Mutations in a minibinder against a methyltransferase DNA binding domain

The target is a bacterial methylated-DNA-[protein]-cysteine S-methyltransferase DNA binding domain-containing protein.

Target sequence: MRARGSTSSGTNSRWHRVYAAVRRIPRGRVATYGQVAELAGLAGMARQVGYALHALPEGSTVPWHRVVNARGFISMRRSAGGCDVEQRLRLEREGVTFNDAGRLSLEQFCWRPDGDHS

Starting binder: NSFFAALGGGLYYLSPEVLRAIKRLVEVIDDEREFNRVLDEAERLTSERQVRRFVRKVERLIRRYERERAARAQ

The predicted pose of the binder on its target:
Amino acid sequence: MRARGSTSSGTNSRWHRVYAAVRRIPRGRVATYGQVAELAGLAGMARQVGYALHALPEGSTVPWHRVVNARGFISMRRSAGGCDVEQRLRLEREGVTFNDAGRLSLEQFCWRPDGDHS
Amino acid sequence: NSFFAALGGGLYYLSPEVLRAIKRLVEVIDDEREFNRVLDEAERLTSERQVRRFVRKVERLIRRYERERAARAQ
């Protein structure tokens, strides 16, 4: 008894593919917005990844905290809630380390997906 | 609250209403170039007045695409 709720476009919407790609990032690893975009079929559209992750509902199980920018920085927070603080704490709990400037080593922590859909 | 992404090492503050409008637009727009132009504009917003103007523009786009989809579905 499966009802299509408010969405009936199937499983191939571009932002659904972003979320699926992010779910594949292993604990303790990170991916850049550009890498996620490539995996989701949105090559060159890294900012759409940012929008898609920002649009996630509260309580989402998508591991958005594992997505960082191309220089190894996490996002800046604009509210007192501190999403950057939460992101850093979650990554540190997974074994990711940051230097004094707040940058993590992409050489050490970047996930290397094998391009499952070449 | 959802995480707020910063691309290219910069920080972009998007109001909830801008993000909500973009989220709705992505569900109906099939023109990638037009969508990317909308995102380009969103990233240049620096005032609440610009945000309100942008949101109204995006809502007009959404209504256009929704009507076109509804017309084809009937």

All structures and binding effects described here are predicted by computer, and none has been measured.

1. The starting binder, as the current lead, receives F to L at position 3 and L to H at position 19. F3 has no stable partner, while L19, in helix 1, rests against target H54. Predicted affinity decreases. No reliable pose emerges, perhaps because histidine is too polar to replace leucine here.

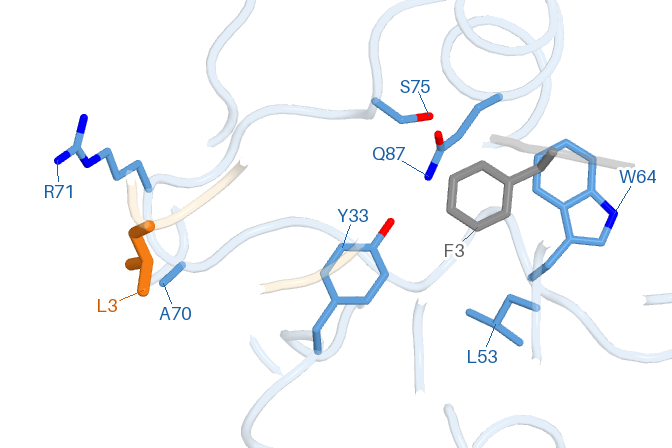
F to L at position 3, overlaid on the earlier pose near target Y33 and W64, with the old side chain gray, the new orange and target residues blue. In every panel, a dashed line is a polar contact in that particular model; a bond that most other predictions lack is treated as absent in the text.

2. Helix 2 takes N to Q at position 36 and E to Y at position 43. N36 has a backbone hydrogen bond with target R47; E43 salt-bridges that arginine and touches target Y51. The pair is predicted to be harmful. The binder's placement becomes uncertain, plausibly through loss of the charge pair.

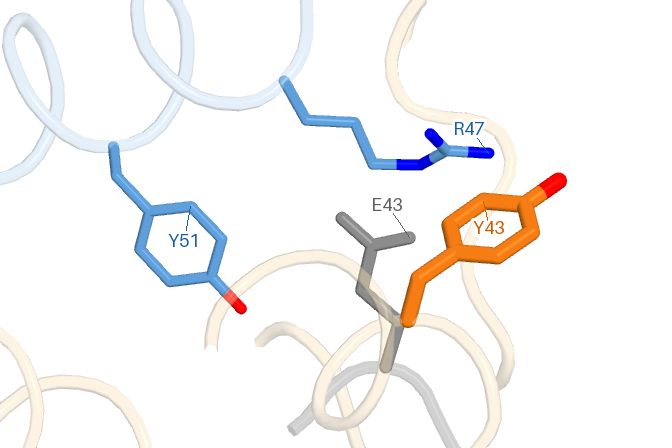
E to Y at position 43, beside target R47 and Y51.

3. This mutant combines S to V at position 15, a loop site without steady contact, and L to I at position 19, against target H54. Predicted affinity is essentially unchanged, so the current lead stays. In a shifted pose, I19 meets target Y51, H54 and A55, suggesting that another aliphatic residue serves equally well.

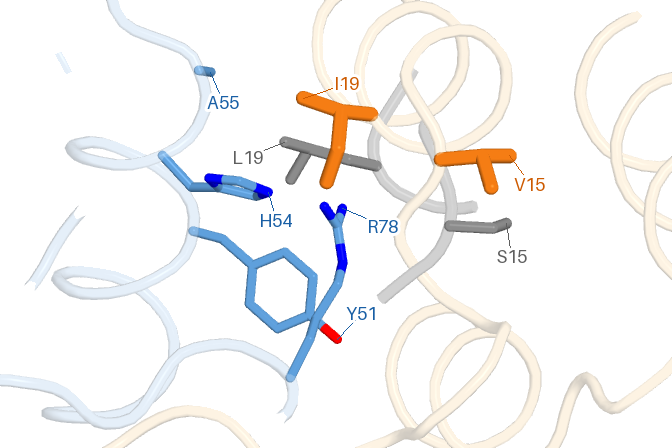
L to I at position 19 and S to V at position 15, with target Y51, H54, A55 and R78.

4. V to Y at position 26 accompanies L to W at position 39. V26 lies against target R14 and W15, and L39 against target R47, Q48 and Y51. The mutant is inferior by the score. It has no dependable pose; the larger rings may crowd these sites.

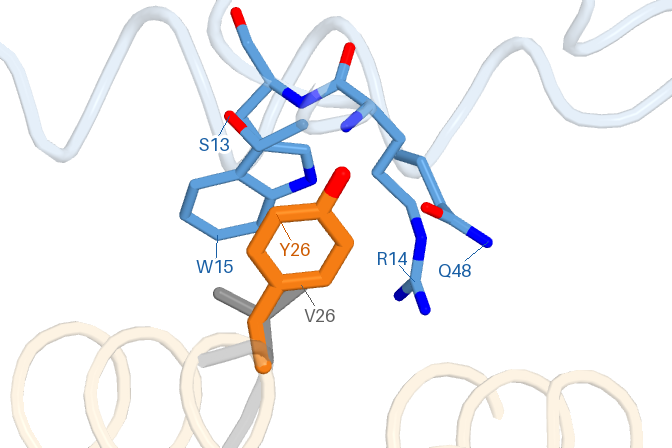
V to Y at position 26, overlaid on the earlier pose near target R14 and W15.

5. Next come E to R at position 32 and L to V at position 39. E32 salt-bridges target R14 and hydrogen-bonds to target Q48, which L39 also touches. These mutations are expected to reduce affinity. The complex is unresolved, possibly because the new arginine repels target R14 or valine leaves a gap.

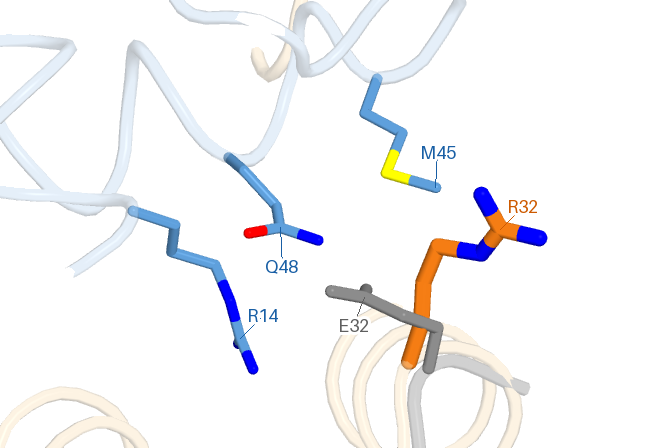
E to R at position 32, overlaid on the earlier pose near target R14, M45 and Q48.

6. L to P at position 14 alters a loop contact with target Y51, and I to W at position 22 alters a helix contact with target W15. Predicted affinity decreases. No pose is convincing; proline's rigidity or tryptophan's bulk could be responsible.

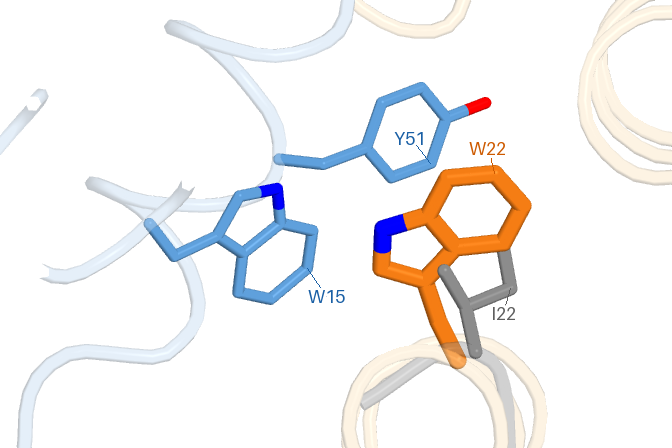
I to W at position 22, overlaid on the earlier pose near target W15 and Y51.

7. Y to E at position 13 joins E to F at position 43. Y13 grazes target R78, while E43 engages target R47 and Y51. The combination is predicted to be harmful. Docking is uncertain, and a ring probably cannot replace the acid's attraction to arginine.

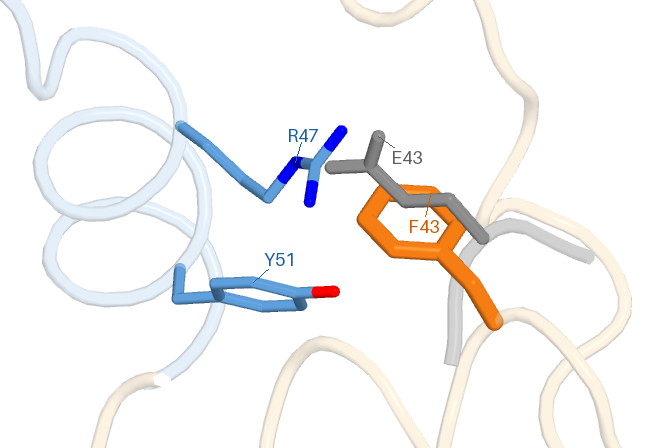
E to F at position 43, beside target R47 and Y51.

8. The mutations are F to Y at position 3, which lacks steady contact, and D to W at position 40, which salt-bridges target R47. By the score, this mutant is inferior. No trustworthy pose results, perhaps because that arginine needs this acidic partner too.

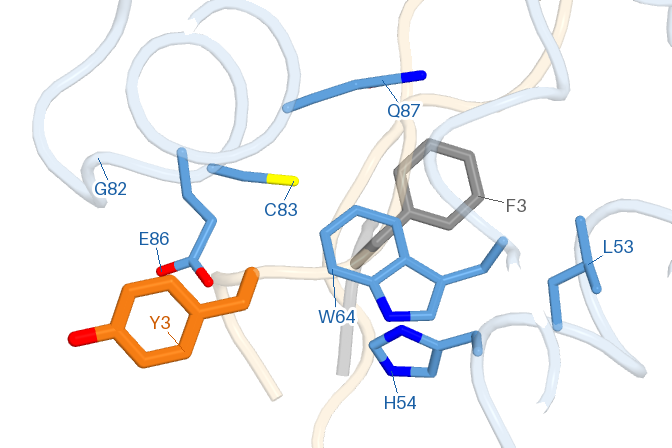
F to Y at position 3, with target L53, H54 and W64.

9. L to I at position 11, an unengaged loop site, comes with E to I at position 43, the partner of target R47 and Y51. Predicted affinity decreases. The binder cannot be placed reliably, again consistent with a missing salt bridge.

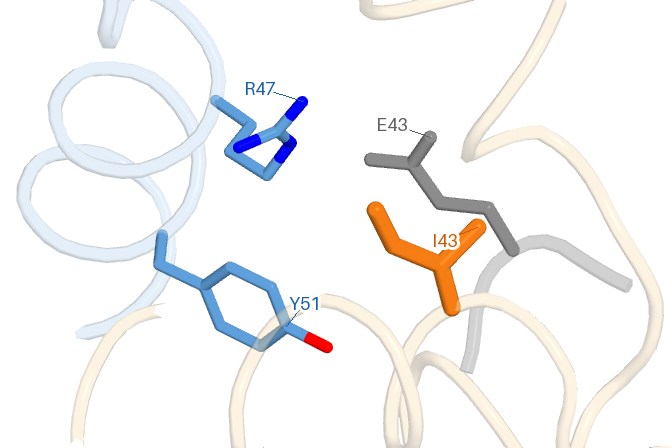
E to I at position 43, beside target R47 and Y51.

10. This mutant carries A to Q at position 6 and D to G at position 40. A6 has no lasting contact; D40 pairs with target R47. The changes are expected to reduce affinity. No clear pose forms; glycine removes the charge and may also loosen helix 2.

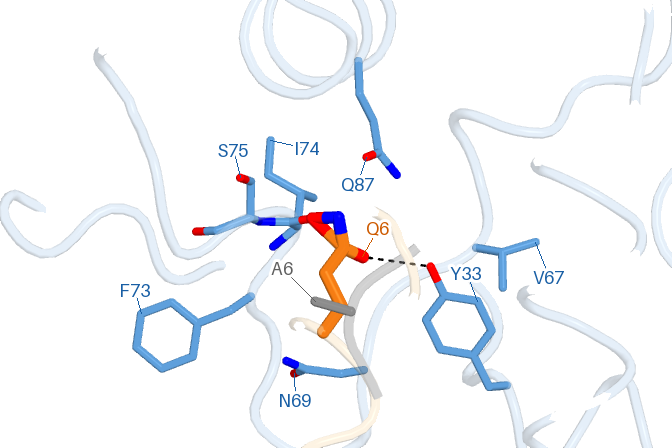
A to Q at position 6, with target Y33, N69 and S75.

11. F to Y at position 3 returns, now with V to S at position 26. F3 is unengaged, and V26 touches target R14 and W15. Predicted affinity increases, making this the current lead. The pose shifts, bringing Y3 against target Y33 and A46 while S26 stays beside target W15. The loop contact or the smaller serine could account for the gain.

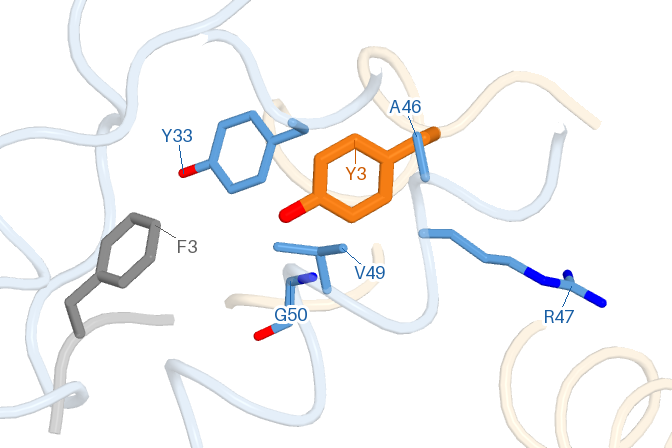
F to Y at position 3 near target Y33 and A46, with the old binder overlaid on the new pose.

12. L to A at position 11 accompanies E to A at position 43. In the current lead, L11 touches target G50 and Y51, while E43 salt-bridges target R47 and hydrogen-bonds to target Y51. The pair is predicted to be harmful. The binder shifts: A11 only brushes target R78, A43 merely rests against target R47, and L14 leaves target Y51. Lost polar bonds and packing may both contribute.

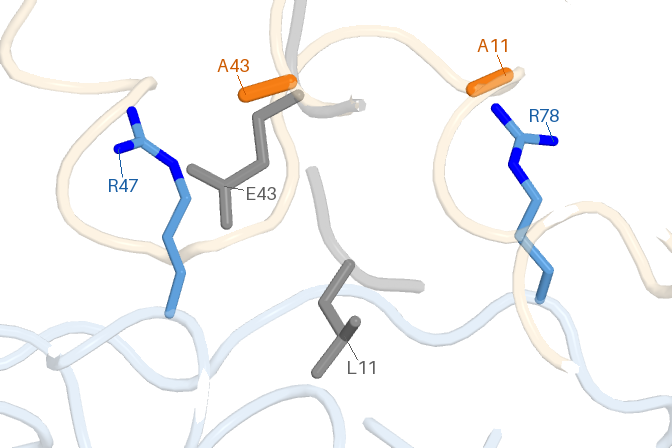
E to A at position 43 and L to A at position 11 near target R47 and R78, with the old binder overlaid on the new pose.

13. Y to A at position 13, now without steady contact, joins I to L at position 22, against target W15 and Y51. The mutant is superior by the score and becomes the current lead. A13 and L22 both meet target Y51, and a shifted pose brings binder S2 to target N69 and binder F4 to target H54 and S75. Removing the ring may let the loop settle closer.

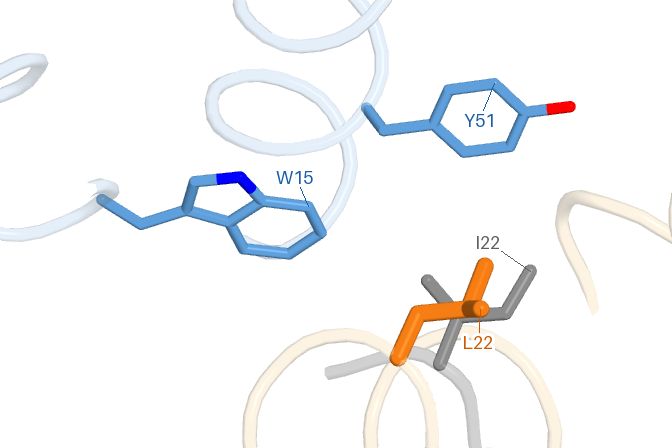
I to L at position 22, beside target W15 and Y51.

14. I to Q at position 29 and N to W at position 36 change residues that share backbone hydrogen bonds with target R14 and R47, respectively. Predicted affinity decreases sharply. No credible pose remains. Together with mutant 2, this suggests that position 36 poorly tolerates larger residues, though neither mutant isolates it.

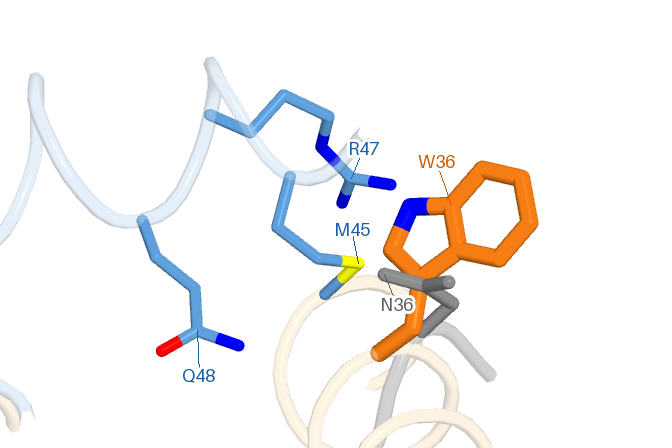
N to W at position 36, with target M45, R47 and Q48.

15. Next are S to P at position 2, against target N69, and E to D at position 32, which contacts target R14, M45 and Q48. They are predicted to be harmless but are not kept. P2 retains its contact, and D32 keeps the salt bridge while losing the hydrogen bond to target Q48, which seems dispensable.

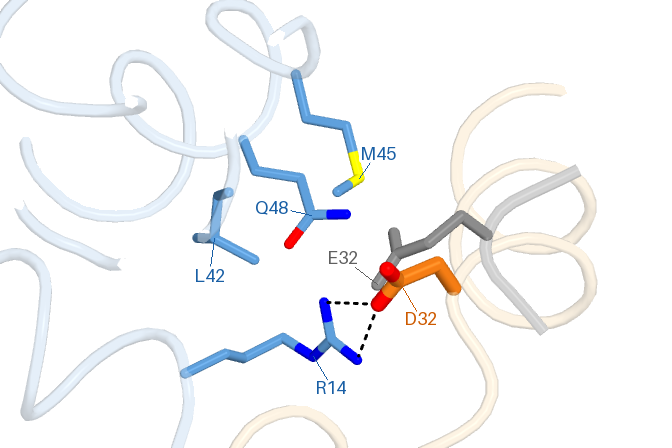
E to D at position 32, with target R14, M45 and Q48.

16. K to F at position 23 comes with E to N at position 32. K23 touches target W15, and E32 salt-bridges target R14. The pair is expected to enhance affinity and gives the new current lead. F23 spans target W15, H16 and Y19, while N32 hydrogen-bonds to target R14. Binder L22 also reaches target W15, and binder E27 hydrogen-bonds to target H16. Broader aromatic packing is a plausible cause, although the two mutations are not separated.

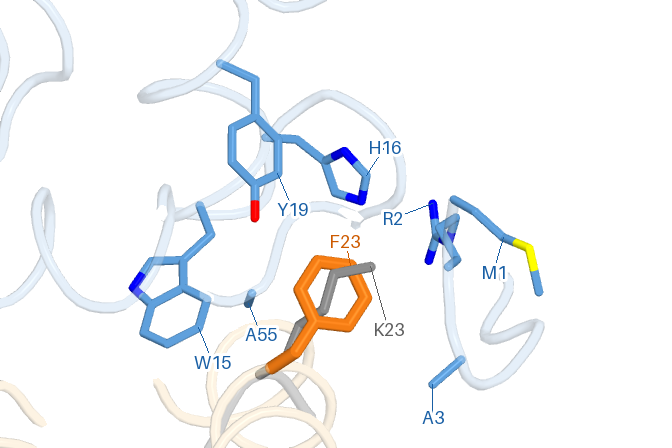
K to F at position 23, with target W15, H16 and Y19.

17. Y to F at position 3, which skims target R47, accompanies E to R at position 68, an unengaged site in helix 3. Predicted affinity holds about level, and the current lead stays. R68 finds no partner. F3 meets target R47, G50 and Y51, but these added contacts do not explain the flat result.

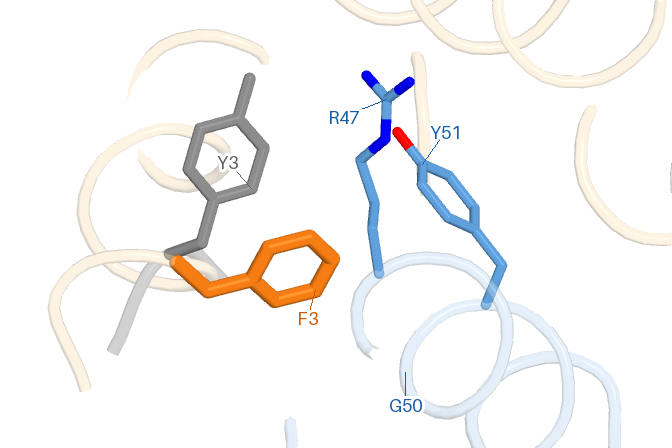
Y to F at position 3, with target R47, G50 and Y51.

18. Y to D at position 3 joins E to Y at position 43. Y3 grazes target R47; E43 bonds with target R47 and Y51. The mutant is far inferior by the score. D3 meets target N69, and Y43 scarcely reaches target Y51. Binder L14 loses target Y51, and binder N36 and L39 lose target R47, suggesting that the glutamate steadies the surrounding interface.

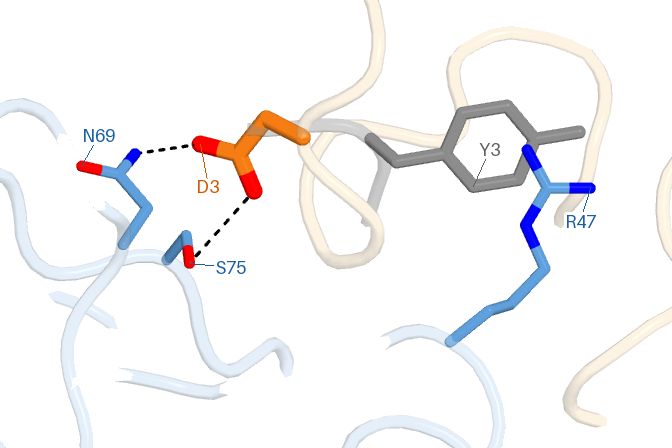
Y to D at position 3, with target R47, N69 and S75.

The best design is mutant 16, whose predicted affinity is far above that of the start. It carries Y3, A13, L22, F23, S26 and N32.

Final binder: NSYFAALGGGLYALSPEVLRALFRLSEVIDDNREFNRVLDEAERLTSERQVRRFVRKVERLIRRYERERAARAQ

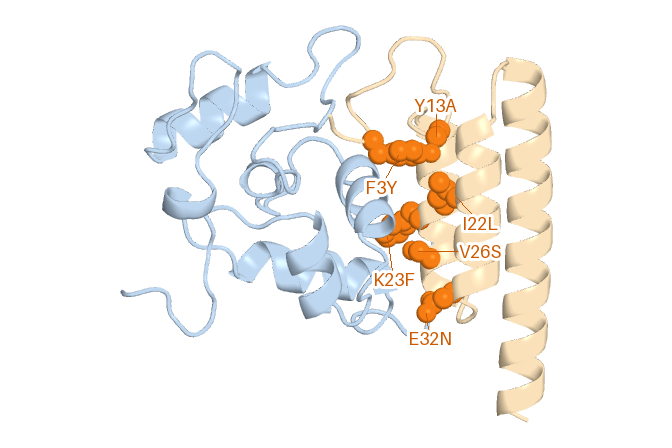
The final complex, with the target pale blue, the binder pale orange and mutated side chains as orange spheres.

The predictions favor acids at binder positions 40 and 43, both paired with target R47, with E43 also hydrogen-bonding to target Y51. Aliphatic residues at binder positions 13, 14, 19, 22 and 39 cover the surface around target Y51 and H54. Target W15 appears to suit aromatic neighbors at binder positions 23 and 35 and a small residue at 26. Binder position 32 can offer target R14 an acid or an amide, while binder I29 and N36 maintain backbone hydrogen bonds with target R14 and R47.

The predictions disfavor removing either acid, placing large rings at binder positions 22, 26, 36 or 39, and putting positive charge at 32. Because every mutant carries two mutations, these preferences for individual positions remain inferences.